# Fitting a minibinder to a DUF1508 protein

The surface in question belongs to a DUF1508 domain-containing protein from Micromonosporaceae. It is mostly strands and their connecting loops, with alanines and valines scattered among polar and charged residues.

The target sequence: MRYQFHRTRGGQVIWRLVGLNNRILGVSPGSFAGVQAAAEAVQNVRDRASAGSVAVARDATRRWRWSIVDAEFGVLAVASHGYELRITCEAAVQRFMESATSAVIDETLGRRGRFWRPTAE

The starting 70-residue minibinder: QESEAAAALARFFRTRFIKFARKNPGGKLEDLVKKFVEELKKKFPGFFSSPSAFPYIAAEALRRLRKALQ

Predicted starting complex, target first:
């Protein structure tokens, strides 16, 4: 299990928690101005997500999505996609919470300052 | 539990709104809240406009914020 950072086309950064076969377990609730802000958000996820307040509800397409909310830091993480069944969505958020504390941060975090290749300018 | 998540998010919004209001002294409360919500939508567009469950939690949290400010 590892947190990965990706730069969007607009130059902002998102994170994803990735498991076996590069399956996405959960994603950032939005984007960040840079890698440092995204990394700070990942640290809050690692520290807080396992005890966060879970919401499981239907989206506009009537599919189930989960989110994890912390009173101090707001929305910590959200589902990467909608689930047809509520029980599958509930299992997915539990798997995220079980992995969040122990997941490693990709070694490229914080090291890209000198050797990082920007994908947008 | 969805109500607990909405309450947690409302507390988060309240804390951030207080900081926002301190940086924007004066003006009507309604205008400050409107500006604050627009800034949240810019920072977190997926919270309010995507086909996700989160818009319902966020709407309830904002309702709680508005009630607490009156």
């Amino acid at each position: 299990m590892r947190y990965q950072f990706h730069r969007t086309r607009g130059g902002q950064v998102i994170w994803r928690l990735v498991g076996l076969n590069n399956r996405i377990l959960g994603v950032s609730p939005g984007s960040f101005a840079g890698v440092q802000a995204a990394a700070e958000a990942v640290q809050n996820v690692r520290d807080r997500a396992s005890a966060g307040s879970v919401a499981v509800a239907r989206d506009a397409t009537r599919r189930w999505r989960w989110s994890i909310v912390d009173a101090e830091f707001g929305v910590l993480a959200v589902a990467s996609h909608g689930y047809e069944l509520r029980i599958t969505c509930e299992a997915a958020v539990q798997r995220f919470m079980e992995s969040a504390t122990s997941a490693v941060i990709d070694e490229t975090l914080g090291r890209r300052g000198r050797f990082w290749r920007p994908t947008a300018e | 539990q969805e109500s607990e998540a909405a309450a947690a998010l409302a507390r988060f919004f309240r804390t951030r709104f207080i900081k926002f209001a301190r940086k924007n002294p004066g003006g009507k409360l309604e205008d400050l809240v409107k500006k604050f919500v627009e800034e949240l939508k810019k920072k977190f567009p997926g919270f309010f406009s995507s086909p996700s469950a989160f818009p319902y939690i966020a709407a309830e949290a904002l309702r709680r914020l508005r009630k607490a400010l009156q």

All structures and binding effects here are computed, and would need experiments to confirm them. Each design mutates the binder that is best so far, the current lead.

## 1. F to Y at position 12

The starting binder has no reliable predicted pose, so F12, in helix 1, has no contacts to describe. With tyrosine, interaction with the target is predicted to be strongly favoured, and this becomes the current lead.

Y12 lies against target A71, E72, F73 and G74, and its backbone hydrogen-bonds to that of A71. The added hydroxyl may suit this partly polar turn, though it does not make that bond itself.

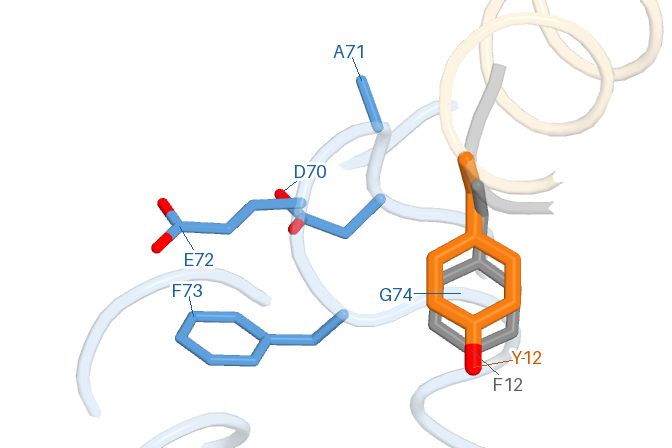
F to Y at position 12, with the old side chain gray, the new one orange and target D70 through G74 blue. Only one of the repeated predictions is pictured each time, with dashes for its possible hydrogen bonds; some don't hold up in repeat predictions, and the text doesn't count them.

## 2. F to L at position 44, F to H at position 47

Binder F44, in a loop, touches target P29, G74 and V75, while F47, in helix 3, meets target S67 and V75. The pair is likely a setback, so the lead stands.

L44 finds no lasting contact, H47 sits against target P29 and V75, and contacts shift elsewhere. Phenylalanine probably covers this greasy patch better, but neither mutation can be blamed alone.

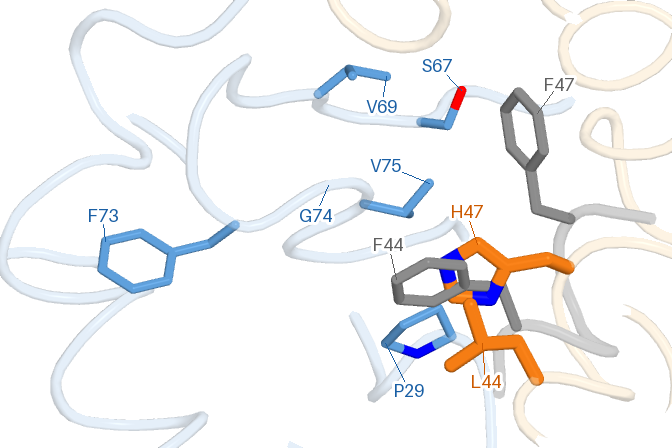
F to L at position 44 and F to H at position 47, near target P29, S67, G74 and V75.

## 3. A to S at position 8

Let's talk about serine in place of A8, which rests on target A71 from helix 1. It leaves predicted binding about the same and is not kept.

S8 still touches A71 and adds a hydrogen bond to target S53, which may only repay the cost of taking a hydroxyl out of water.

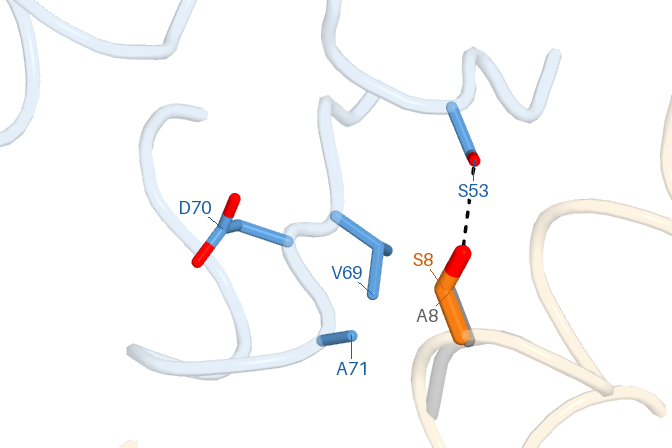
A to S at position 8, with target S53, V69 and A71.

## 4. Y to I at position 12, G to L at position 46

Binder Y12 covers the target's A71 to G74 turn, and G46, in helix 3, shares a backbone hydrogen bond with target P29. Under this variant, interaction is expected to be strongly disfavoured, and the lead stays.

No dependable pose remains. Losing the tyrosine is a plausible cause, although this design cannot separate the mutations.

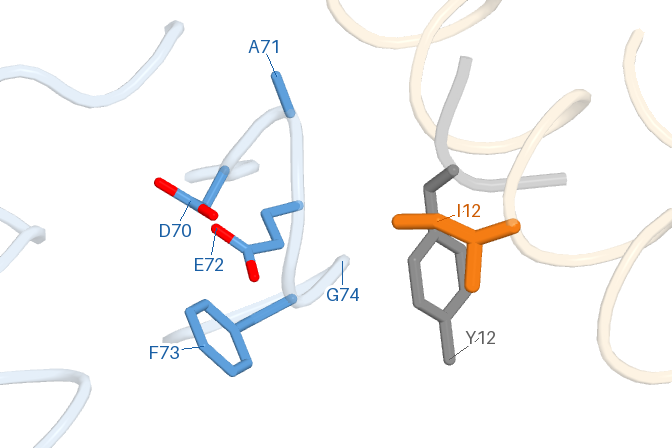
Y to I at position 12, beside target D70 through G74.

## 5. P to D at position 51

Binder P51, in a loop, touches target A60 and hydrogen-bonds to it, backbone to backbone. Aspartate is likely a wash, so proline stays.

D51 only grazes target D59 and A60, suggesting that the proline's contacts contribute little.

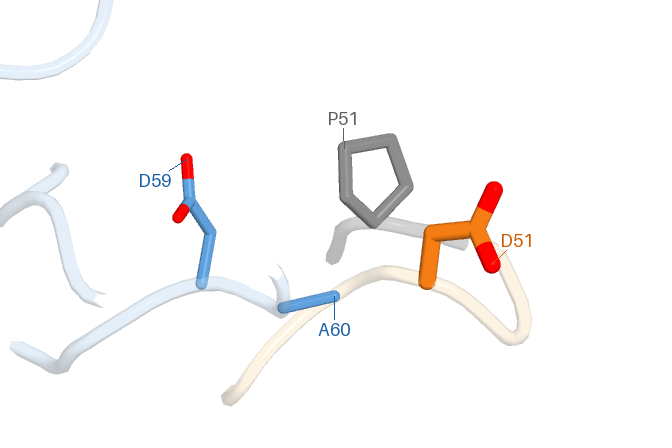
P to D at position 51, with target D59 and A60.

## 6. F to Q at position 44, S to E at position 52

Consider two binder loop residues: F44 rests on target P29, G74 and V75, and S52 brushes target D59 and A60. Mutating both hurts predicted binding badly, and neither change is kept.

Q44 has no stable partner, and E52 just reaches D59. Lost hydrophobic packing could be responsible, as could bringing two negative charges together.

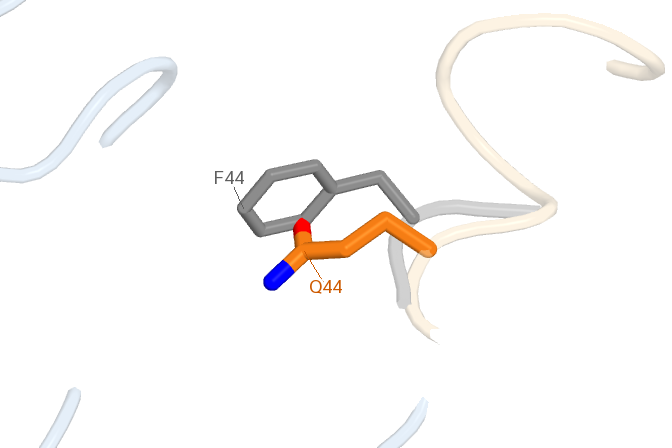
F to Q at position 44, with the old binder laid onto the new pose and no target residue near enough to draw.

## 7. I to P at position 18, G to L at position 46

Binder I18, in helix 1, has no consistent target contact, while G46 has its backbone bond to target P29. With these mutations, interaction is predicted to be favoured, and both enter the current lead.

L46 keeps the bond and packs against target P29 and V78, while binder A8 picks up target V69. P18 stays off the interface. Leucine's added hydrophobic surface is the easier explanation, but proline can reshape a helix and may contribute too.

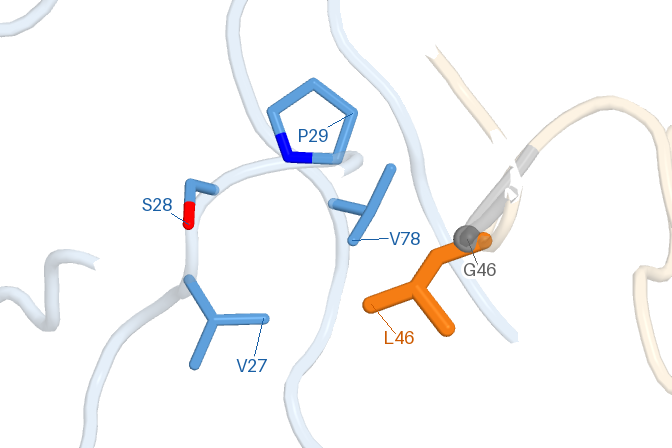
G to L at position 46, with target V27, S28, P29 and V78.

## 8. A to Y at position 8

Binder A8 now sits against target V69 and A71. Tyrosine is likely a major setback, so alanine stays.

The binder can no longer be placed reliably. Since serine is tolerated, the likely problem is too little room for a ring.

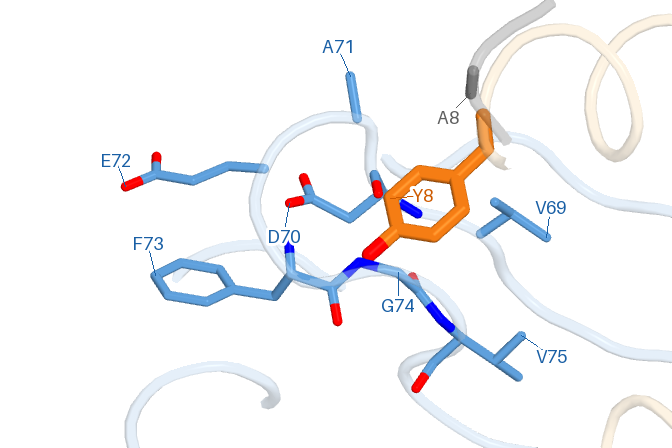
A to Y at position 8, laid onto the earlier pose beside target V69 through V75.

## 9. L to F at position 9, R to W at position 11

Now take two mutations in helix 1, where L9 touches target V69 and R11 touches target A71. Together they sharply weaken predicted binding and are dropped.

There is no convincing pose. Bulky rings may crowd the helix off the surface, though either mutation could be responsible.

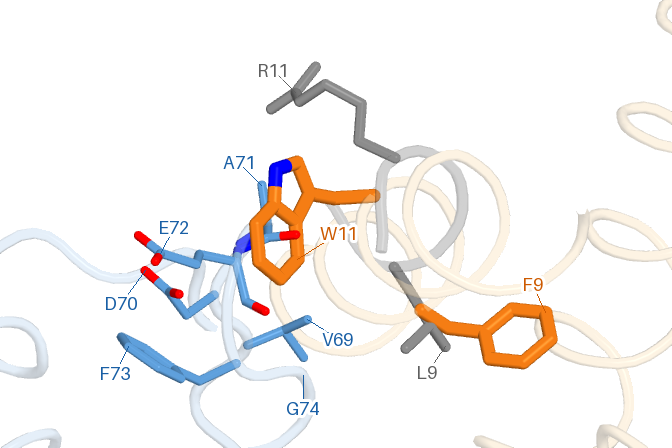
L to F at position 9 and R to W at position 11, laid onto the earlier pose near target V69 through G74.

## 10. L to I at position 46, F to T at position 54

Binder L46 contacts target P29 and V78. F54, in helix 4, spans two target strands, at A55 to A57 and R65 to S67. Under this variant, modelled interaction is heavily disfavoured, and the lead holds.

I46 retains P29 but loses V78, and T54 merely skims A57 and S67. Both sites shed packing, so both may share the blame.

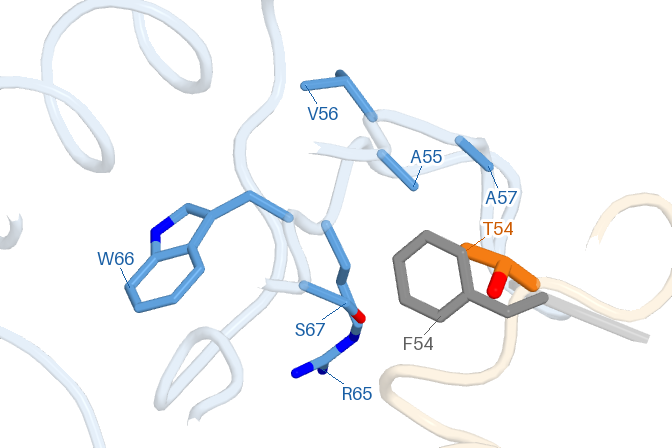
F to T at position 54, over target A55 to A57 and R65 to S67.

## 11. Y to W at position 12

Binder Y12 lies along target A71 through G74. Tryptophan is likely a step backward, so tyrosine remains.

W12 preserves the backbone bond and most of the packing but misses target E72, and binder F44 loses target G74. The larger ring seems to fit less neatly.

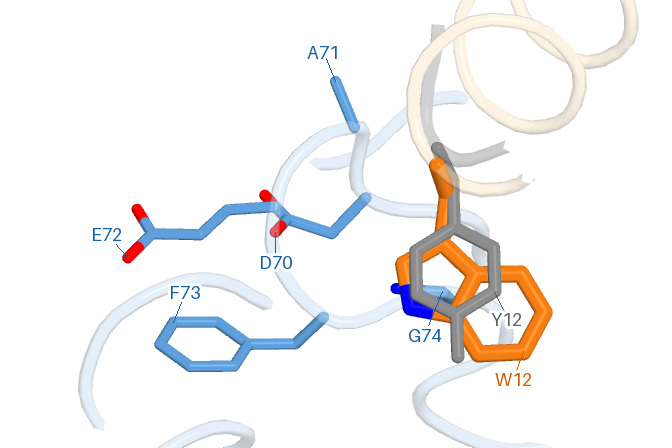
Y to W at position 12, beside target D70 through G74.

## 12. F to M at position 54

Let's look at methionine in place of binder F54, which bridges target A55 to A57 and R65 to S67. Predicted binding hardly changes, and the lead keeps phenylalanine.

M54 reaches only target A57, R65 and W66, while binder P51 regains its backbone bond to target A60 and binder S52 meets R65. A long hydrophobic side chain apparently suffices, perhaps helped by the loop adjusting.

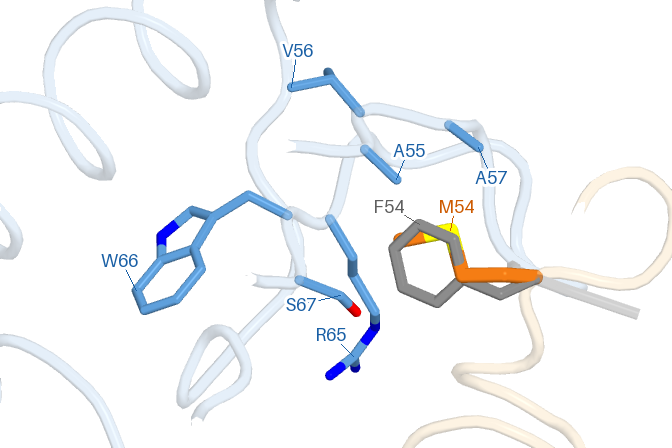
F to M at position 54, over target A55 to A57 and R65 to S67.

## 13. A to L at position 5

Binder A5, in helix 1, touches target S53. With leucine, interaction is predicted to be strongly disfavoured, so alanine stays.

L5 also reaches target A55 and V69, but binder A8 loses V69 and binder F54 loses target R65. The extra bulk may prop the binder away from the surface.

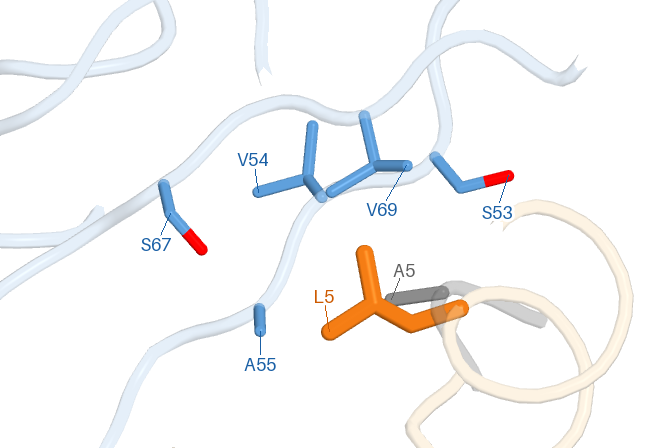
A to L at position 5, with target S53, A55 and V69.

## 14. Y to H at position 12

Binder Y12 packs along the target turn, backbone-bonded to A71. Histidine is likely a large setback and is not adopted.

No trustworthy pose emerges. Given how phenylalanine and tryptophan fare, aromaticity alone seems insufficient; tyrosine's size and polar tip may both matter.

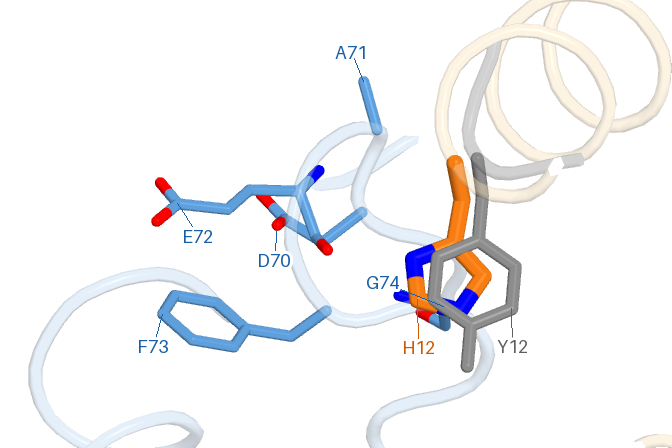
Y to H at position 12, beside target D70 through G74.

## 15. E to N at position 2

Let's turn to asparagine in place of E2, in helix 1, which only brushes target V54, V56 and R86. It helps predicted binding and joins the current lead.

N2 hydrogen-bonds to the backbone of target V56. Binder A5 gains target A55, while binder A53 loses target A57. A short, neutral amide is probably a better partner for the strand's exposed backbone.

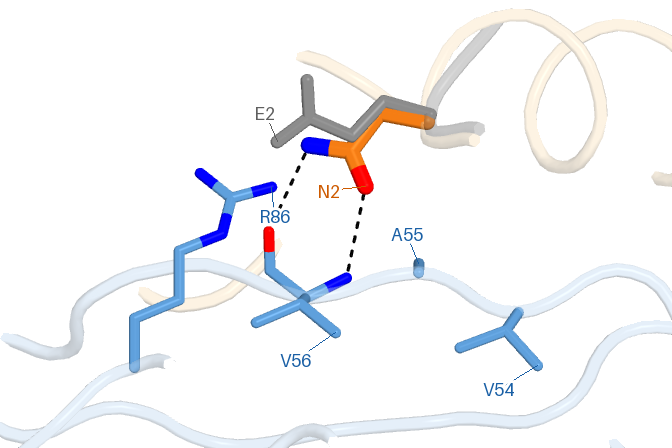
E to N at position 2, with target V54, A55, V56 and R86.

## 16. F to L at position 44

Binder F44 covers target P29, G74 and V75. With leucine as the only change, interaction is expected to be strongly disfavoured, and phenylalanine stays.

L44 keeps P29 and V75 but misses G74. Binder Y12 also loses its packing on target A71, and binder F54 loses target V56, suggesting that the ring helps seat the wider interface.

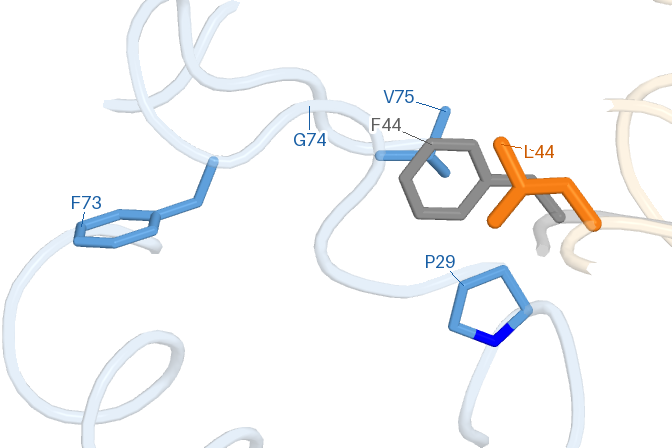
F to L at position 44, with target P29, F73, G74 and V75.

## 17. Q to S at position 1

Q1, at the binder's tip, lightly contacts target V54, V56, R86 and E90. Serine is likely a wash and is not carried forward.

S1 forms a backbone hydrogen bond with V54, which may be worth little at a flexible chain end.

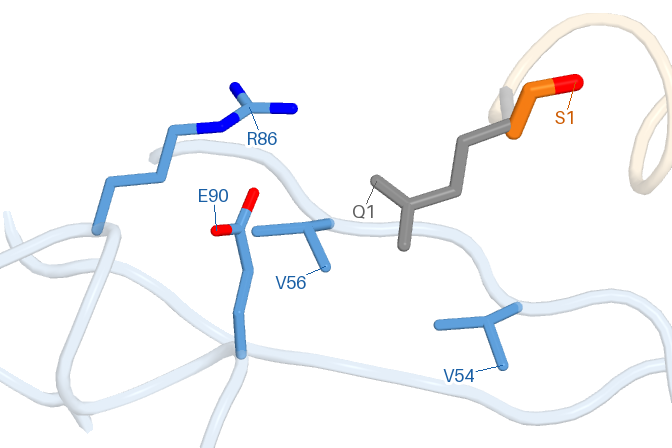
Q to S at position 1, with target V54, V56, R86 and E90.

## What this target wants

The best design combines E to N at position 2, F to Y at position 12, I to P at position 18 and G to L at position 46. It has a confidently modelled interface and is predicted to bind far better than the start.

Its sequence: QNSEAAAALARYFRTRFPKFARKNPGGKLEDLVKKFVEELKKKFPLFFSSPSAFPYIAAEALRRLRKALQ

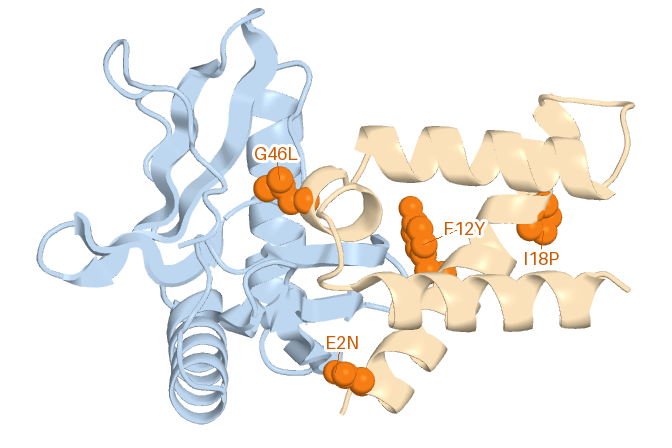
The final complex, with the target pale blue, the binder pale orange and side chains that differ from the start as orange spheres.

The predictions favour tyrosine at binder position 12, against the target's A71 to G74 turn, and phenylalanine at 44, over target P29, G74 and V75. They also favour asparagine at 2, bonded to the target's V56 backbone. Position 54 appears to want a sizeable hydrophobic side chain across the strands, with phenylalanine and methionine about equal. Leucine at 46 looks useful against target P29 and V78, though its gain is seen only alongside proline at 18.

The predictions argue against bulk at binder positions 5 and 8, paired aromatics at 9 and 11, and replacing the rings at 12 or 44. An extra hydrogen bond, as at position 1 or 8, does not by itself promise stronger predicted binding.